# Designing a minibinder against a Gemmatimonadota TonB C-terminal domain-containing protein

The target was a TonB C-terminal domain-containing protein from a Gemmatimonadota bacterium.

Target sequence: MAVGSTALARPPFDVEEALVLRAQDRPPEAVDHAPLQRRFSSAIEAGLLPPSGERALVAWLLINRDGVVADVRVEKESGDPNFDEVFREGISLSLFRPAERIAAESPSAAPLCVEPPCAEPVSVWMEYPYTITWSKTEPRGPDGSVSGDRG

Starting binder: MKLEELLKLVDPEDYEIKKEEEIEGDDKIIWYIATFKDGSSITLFYKYRNGKQVEKIEITNKPKEKYYRR

A model of the two together, with the target as the first chain:
């Protein structure tokens, strides 16, 4: 693995080289997974998912310059298509701090970089192995309510 | 997993913990977010109704076993 423009992880599909994470980039950071929680809560309440469980998948997420997930491609399915669909819906509404790239290392950075070294947000594809574990955790058993989405 | 157990399992150098609370109708939602230097996170969501925990959801977005930047 090489420093510079050589990517750390490359998507298994065609993407613009600028959208591949570079060694000097500051990677994205997850900020808000509440939309995932809300979608999973609703699915559990509706009986689409079992009341307790654990599933994992591997997804490529295009996290754009605003920290919004602009595209989702599931690389390794969880084994439950209902889980996968709930994940797609929720992750598309989740927020990240976007990746940052040093503008001074970019040939196009001169007009935008007044006080080097400048960093700017960039869109990148990220591979994430998500694991989600859930339970209707009514104390020691059902207490007469469903723990699904009420909000 | 308790928050204190989570903190013992992770590298203390590069995590930040924050706690958020939200009211949704009759439900109170508390979540804890641990964010790590590699951009990964662990989020624990607890939903309470009438003072009783009725739901727990844990979300982890860990990269592949070999994270490329290491």
């Amino acid at each position: 693995m090489a420093v510079g423009s050589t990517a750390l992880a490359r998507p298994p599909f065609d993407v613009e080289e600028a959208l591949v994470l570079r060694a000097q980039d500051r990677p994205p950071e997850a900020v808000d997974h509440a939309p995932l929680q809300r979608r999973f809560s609703s699915a559990i309440e509706a009986g689409l998912l079992p009341p307790s469980g654990e599933r994992a998948l591997v997804a490529w997420l295009l996290i754009n310059r605003d920290g919004v997930v602009a595209d989702v491609r599931v690389e390794k399915e969880s084994g439950d298509p209902n889980f996968d669909e709930v994940f797609r819906e929720g992750i598309s509404l989740s927020l990240f701090r976007p990746a940052e790239r040093i503008a001074a290392e970019s040939p196009s950075a001169a007009p935008l970089c007044v006080e080097p070294p400048c960093a700017e947000p960039v869109s990148v594809w990220m591979e994430y192995p998500y694991t989600i574990t859930w339970s209707k955790t009514e104390p020691r058993g059902p207490d007469g309510s469903v723990s699904g989405d009420r909000g | 997993m308790k928050l204190e157990e989570l903190l013992k399992l992770v590298d203390p150098e590069d995590y930040e913990i924050k706690k958020e609370e939200e009211i949704e109708g009759d439900d109170k939602i508390i979540w804890y977010i641990a964010t790590f230097k590699d951009g990964s996170s662990i989020t624990l969501f607890y939903k309470y109704r009438n003072g009783k925990q009725v739901e727990k959801i844990e979300i982890t977005n860990k990269p592949k076993e070999k994270y490329y930047r290491r």

Every structure and effect reported here came from a computer prediction, not a measurement.

## Round 1: E24T/D26L/V54H/I57F

With E24T/D26L/V54H/I57F, the binder was predicted to bind far worse than the starting design. Its Ile57, on strand 4, had rested against Gln37 and Phe40 of the target helix, and its Val54 had shared a backbone hydrogen bond with target Thr137. The variant could not be placed reliably. A rigid phenyl ring may have fitted poorly against the helix, but no substitution was tested alone. The starting sequence remained the working design.

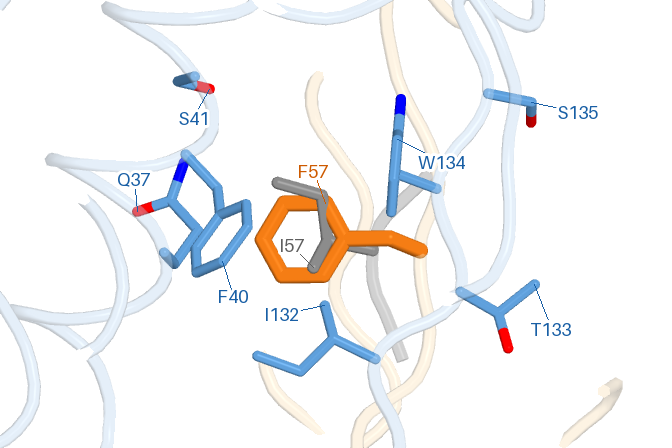
I57F laid onto the earlier pose near target Gln37 and Phe40, with the old side chain gray, the new one orange and target residues blue. Only one of the repeated predictions is pictured each time, with dashes for its possible hydrogen bonds; the text counts only contacts that most of the models share.

## Round 2: G39K/I59W

Set against the working design, G39K/I59W showed far inferior predicted binding. Binder Ile59 had nestled among target His33, Leu36, Tyr130 and Ile132. Tryptophan kept these neighbors and added Gln37, but the pose shifted, pulling binder Phe45 off target His33 and Ala34 and breaking the hydrogen bond from binder Lys47 to target Ser41. The new Lys39 also sat near target Arg26. Excess bulk, charge repulsion or both could have been responsible.

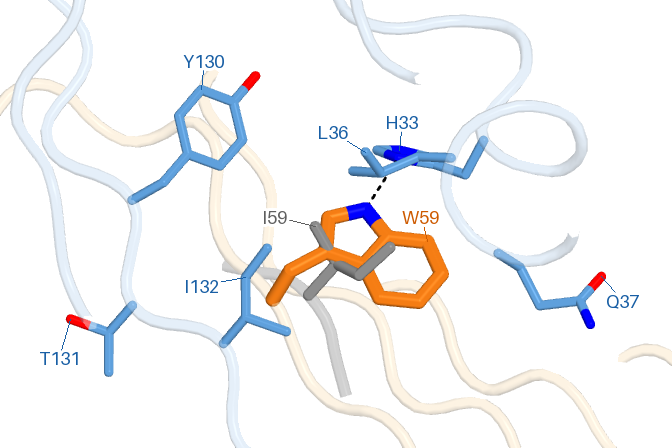
I59W among target His33, Leu36, Gln37, Tyr130 and Ile132.

## Round 3: K47Y/V54H/E55T/I57L

Predicted binding after K47Y/V54H/E55T/I57L was much weaker. Binder Lys47 and Glu55 had both hydrogen-bonded to target Ser41, and both were replaced while the side chain at binder position 57 changed its branching. This may have loosened the hold on the helix, though no dependable pose emerged to show it.

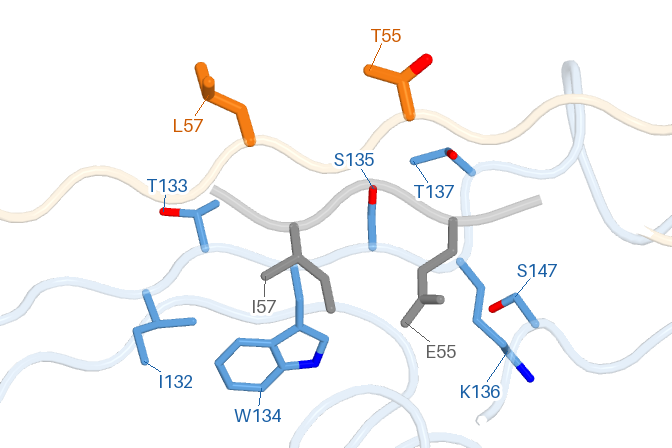
I57L and E55T laid onto the earlier pose, beside target Ile132 through Thr137.

## Round 4: R49E/K52Y/N61D/K62Y

As for R49E/K52Y/N61D/K62Y, the binder ended up with worse predicted binding. Its Asn61, in the loop after strand 4, had touched target His33, Tyr128 and Tyr130 and hydrogen-bonded to the last. In a shifted pose, aspartate retained only the packing against the tyrosines. Binder positions 49 and 52 made no lasting contact, and Tyr62 merely grazed target Pro129. These modest differences left the cause unclear.

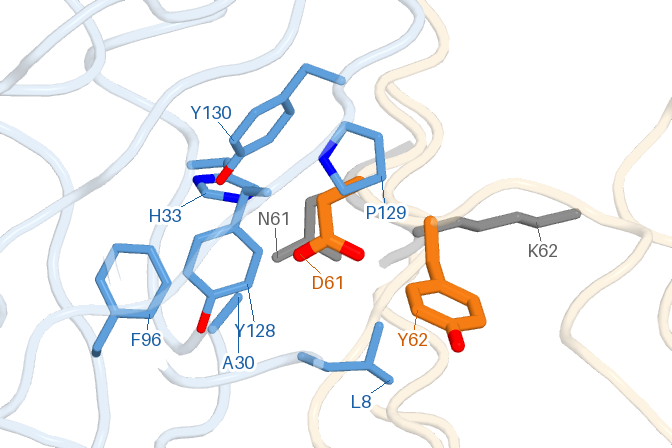
N61D and K62Y near target His33, Tyr128, Pro129 and Tyr130.

## Round 5: F45M/V54H/K56M/N61I

The F45M/V54H/K56M/N61I variant was inferior to the working design in modelled binding. Binder Phe45, on strand 3, had covered target His33, Ala34 and Gln37, whereas methionine only brushed Ser41 and Glu45 farther along that helix. The binder sat differently, with the backbone of its residue 56 paired to target Thr137 instead of Ser135. Its Ile61 found target Leu36, Gln37, Tyr130 and Ile132, but this new packing apparently did not compensate.

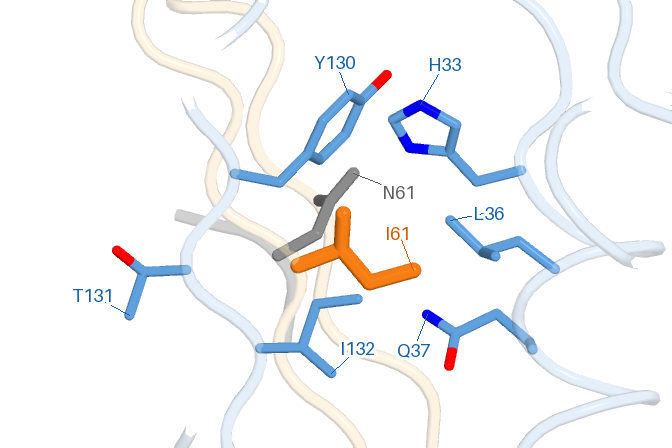
N61I near target Leu36, Gln37, Tyr130 and Ile132, with the old binder laid onto the new pose.

## Round 6: E24D/D38N/I59R/N61A

Binding after E24D/D38N/I59R/N61A was computed to be far weaker, and the binder's placement was uncertain. Its residues 24 and 38 had made only glancing contacts, but Ile59 and Asn61 had both lain between the target's helix and strand. Burying a charged arginine beside target Leu36 and Ile132 would be costly, making I59R a plausible but unproven cause.

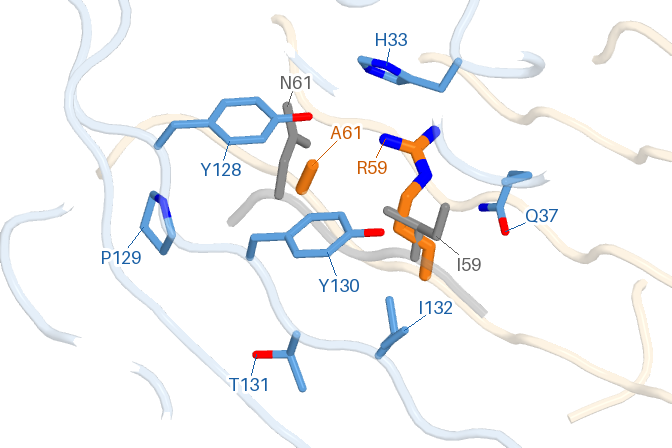
I59R and N61A near target His33, Tyr128, Tyr130 and Ile132.

## Round 7: Q53E/E55Q/K56Y/K62E

With Q53E/E55Q/K56Y/K62E, the binder was expected to bind about as well as before. Its Gln55 still hydrogen-bonded to target Ser41, and its Tyr56 kept the backbone pairing with target Ser135, suggesting that neither original charge was essential. Binder Glu62 gained a backbone bond to target Pro129. Other gains along the helix came alongside lost packing on target His33 and Ala34, and the substitutions were not kept.

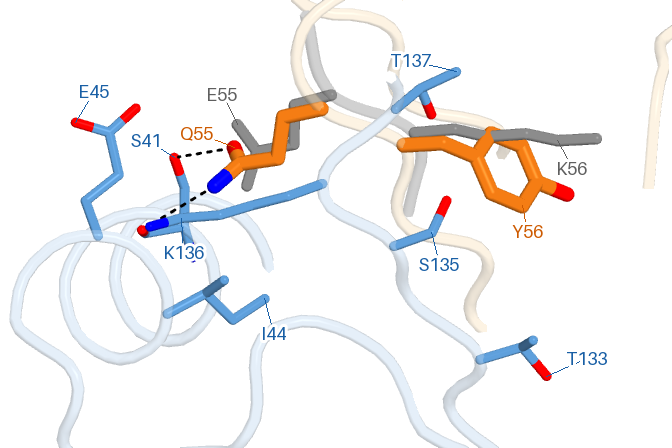
E55Q and K56Y near target Ser41, Glu45 and Ser135.

## Round 8: K47R/I57A/N61F/Y68E

Compared with the working design, K47R/I57A/N61F/Y68E had greatly inferior predicted binding. Binder Phe61 made broad contact with target Ala30, His33, Phe96, Tyr128 and Tyr130. However, the pose shifted, the small Ala57 met target Trp134 in place of Gln37 and Phe40, and binder Arg47 lacked the bond to target Ser41. Binder Phe45 also left target His33 and Ala34. Losses along the helix probably outweighed the added aromatic packing.

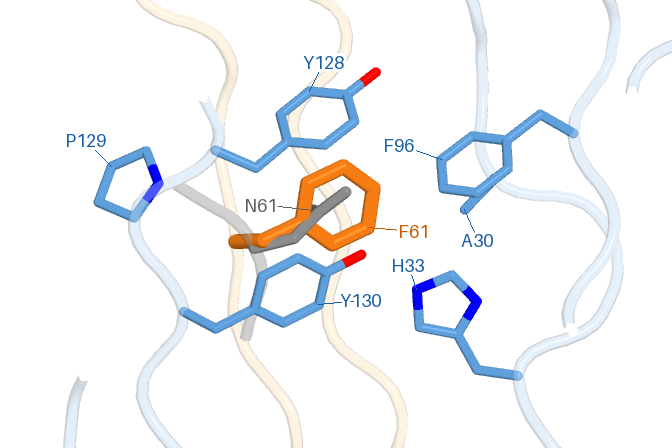
N61F among target Ala30, His33, Phe96, Tyr128 and Tyr130.

## Round 9: Q53S/N61E

Modelled binding after Q53S/N61E was about the same. The binder adopted a different pose, in which its Glu61 hydrogen-bonded to target Gln37 and lay against Tyr130 and Ile132, while its residue 53 stayed peripheral. One set of contacts seemed to have replaced another, and the working design was unchanged.

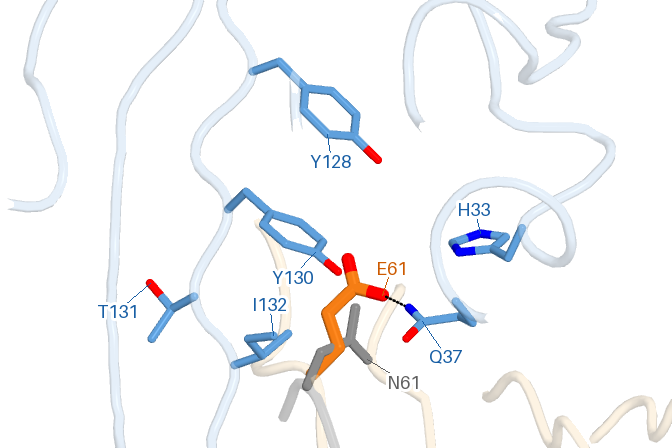
N61E near target Gln37, Tyr130 and Ile132, with the old binder laid onto the new pose.

## Round 10: T35R/N61H/K64G/R69E

As for T35R/N61H/K64G/R69E, predicted binding ended up roughly where it had been. Binder Arg35, on strand 2, added a salt bridge to target Glu29, which threonine had simply leaned on. Binder His61 stayed against target Tyr128 and Tyr130 without asparagine's hydrogen bond, and Gly64 gave up packing on target Glu127. The hydrogen bond thus appeared dispensable, at least in this combination. Nothing was carried forward.

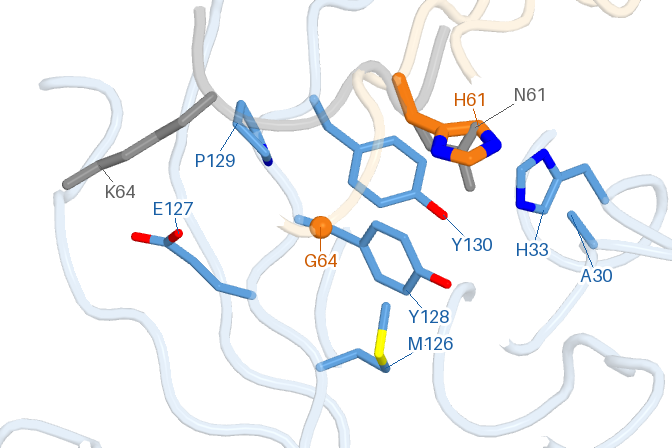
N61H and K64G near target Glu127, Tyr128 and Tyr130.

## Round 11: D38S/K62T/P63L/R69Q

The D38S/K62T/P63L/R69Q variant was practically indistinguishable from the working design in computed binding. Binder Thr62 formed a backbone bond to target Pro129, which lysine had only skimmed, and binder Lys66 and Tyr67 gained polar contacts with target Glu127. Such loop contacts may repay little more than the cost of ordering the chain and displacing water. The variant was set aside.

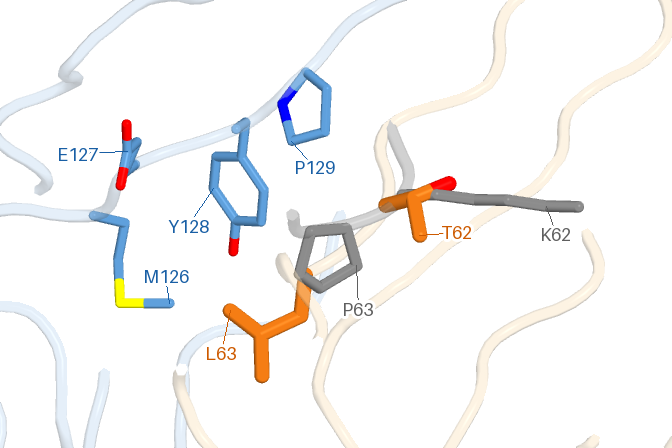
P63L and K62T beside target Met126 through Pro129.

## Round 12: E55P/N61G

Binding after E55P/N61G was predicted to be much weaker, with no trustworthy pose. The substitutions removed the side chains that had hydrogen-bonded to target Ser41 and Tyr130. Proline also lacks a backbone NH and suits β-strands poorly, so it may have distorted binder strand 4, while glycine may have loosened the following loop.

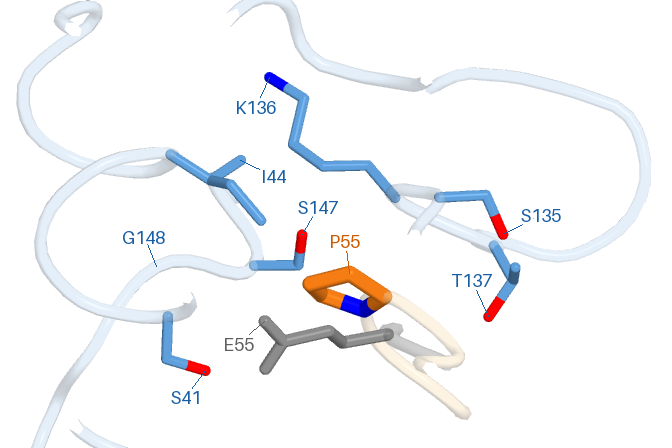
E55P laid onto the earlier pose near target Ser41, Ile44 and Ser135 through Thr137.

## Round 13: R49E/K56L/E58L/R69K

With R49E/K56L/E58L/R69K, the binder ended up far worse in predicted binding. The backbones of its Lys56 and Glu58 had paired with target Ser135 and Thr133. The leucines paired with target Thr137 and Ser135 instead, a slip of two residues. Because strand side chains alternate faces, binder positions 56 and 58 should point away from the core formed by 57 and 59. Making both hydrophobic may have encouraged the different alignment.

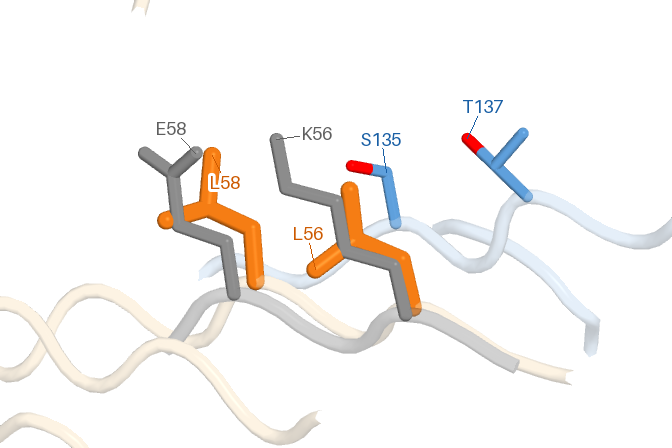
K56L and E58L with target Ser135 and Thr137, the old binder laid onto the new pose.

## Round 14: W31R/K56E

Set against the working design, W31R/K56E showed superior predicted binding. Binder Trp31, on strand 2, had made no consistent contact, and arginine only grazed target Ala34. Binder Glu56 preserved the backbone bond to target Ser135 as the pose shifted. The redistributed charge may have suited the target, but the contacts did not explain the gain. Both substitutions entered the working design.

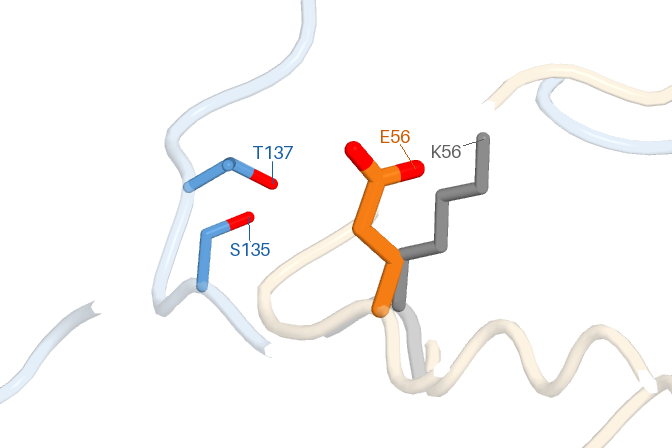
K56E beside target Ser135 and Thr137.

## Round 15: F45N/K52Q/I57R/E58D

Expected binding after F45N/K52Q/I57R/E58D was far weaker than that of the updated working design. There, binder Phe45 had lain on target His33, Ala34 and Gln37, and binder Ile57 on target Phe40 and Ser41. Turning both hydrophobic residues polar probably undid this packing, although the variant's position was too uncertain to tell.

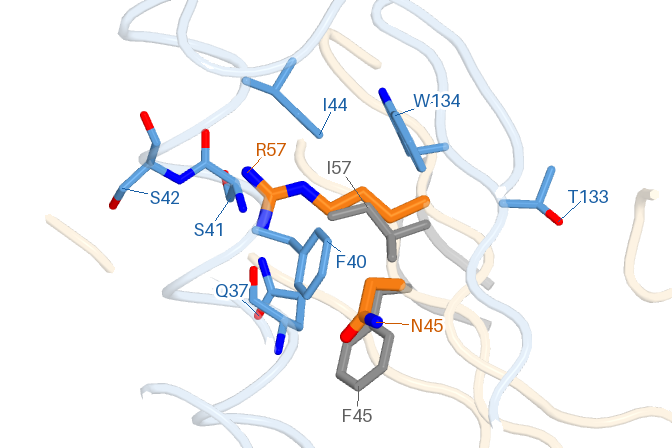
I57R and F45N laid onto the earlier pose near target Gln37, Phe40 and Ser41.

## Round 16: D14G/I33Q/I57M/T60S

As for D14G/I33Q/I57M/T60S, the binder was predicted to bind better. Its Met57 kept target Phe40 and Ser41 and also reached Gln37, Ile132 and Trp134, suggesting that a long, flexible nonpolar chain suited the space between helix and strand. Binder Gln33 hydrogen-bonded to the backbone of target Ala30, where isoleucine had made no stable contact. Binder Ser60 maintained the pairing with target Thr131, and position 14 stayed out of the interface.

Salt bridges also formed from binder Glu24 and Arg31 to target Arg38 and Asp32, respectively, while one from binder Lys64 to target Glu54 disappeared. No single substitution could be credited, and all four were kept.

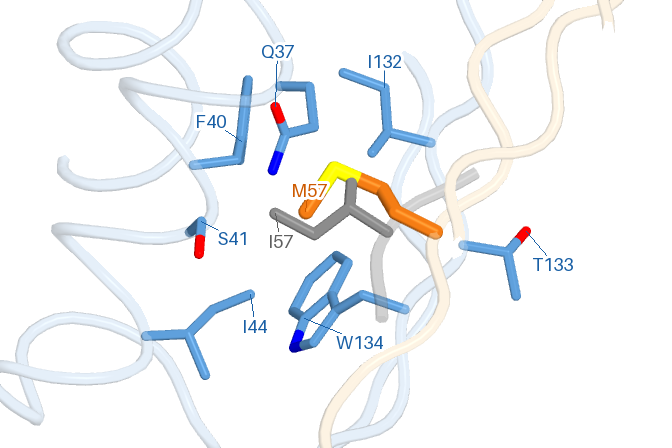
I57M among target Gln37, Phe40, Ser41, Ile132 and Trp134.

## What the target wants from a binder

The best design came from round 16 and carried D14G/W31R/I33Q/K56E/I57M/T60S. It had a confidently modelled interface and better predicted binding than the start.

Final binder: MKLEELLKLVDPEGYEIKKEEEIEGDDKIIRYQATFKDGSSITLFYKYRNGKQVEEMEISNKPKEKYYRR

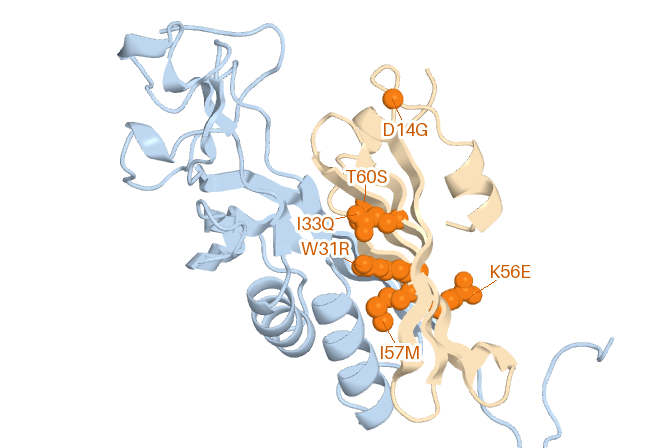
The final complex, with the target pale blue, the binder pale orange and side chains that differ from the start as orange spheres.

The predictions favored a binder strand whose residues 54, 56, 58 and 60 paired by their backbones with target Thr137, Ser135, Thr133 and Thr131. Beside this pairing, hydrophobic binder side chains met the target helix: phenylalanine at 45, flexible methionine at 57 and compact isoleucine at 59.

Around that core, the favored binder offered acids at 22 and 24 to target Arg38, arginine at 31 to target Asp32, glutamine at 33 to target Ala30, and hydrogen-bonding groups at 47 and 55 to target Ser41. Binder position 61 accepted asparagine, histidine or glutamate, and extra contacts in the loop beyond it brought no clear predicted benefit.

The predictions disfavored binders carrying tryptophan or arginine at 59; phenylalanine, leucine, alanine or arginine at 57; histidine at 54; proline at 55; leucines at both 56 and 58; or a replacement for Phe45. Each of these came with other substitutions, so their individual effects remained inferences.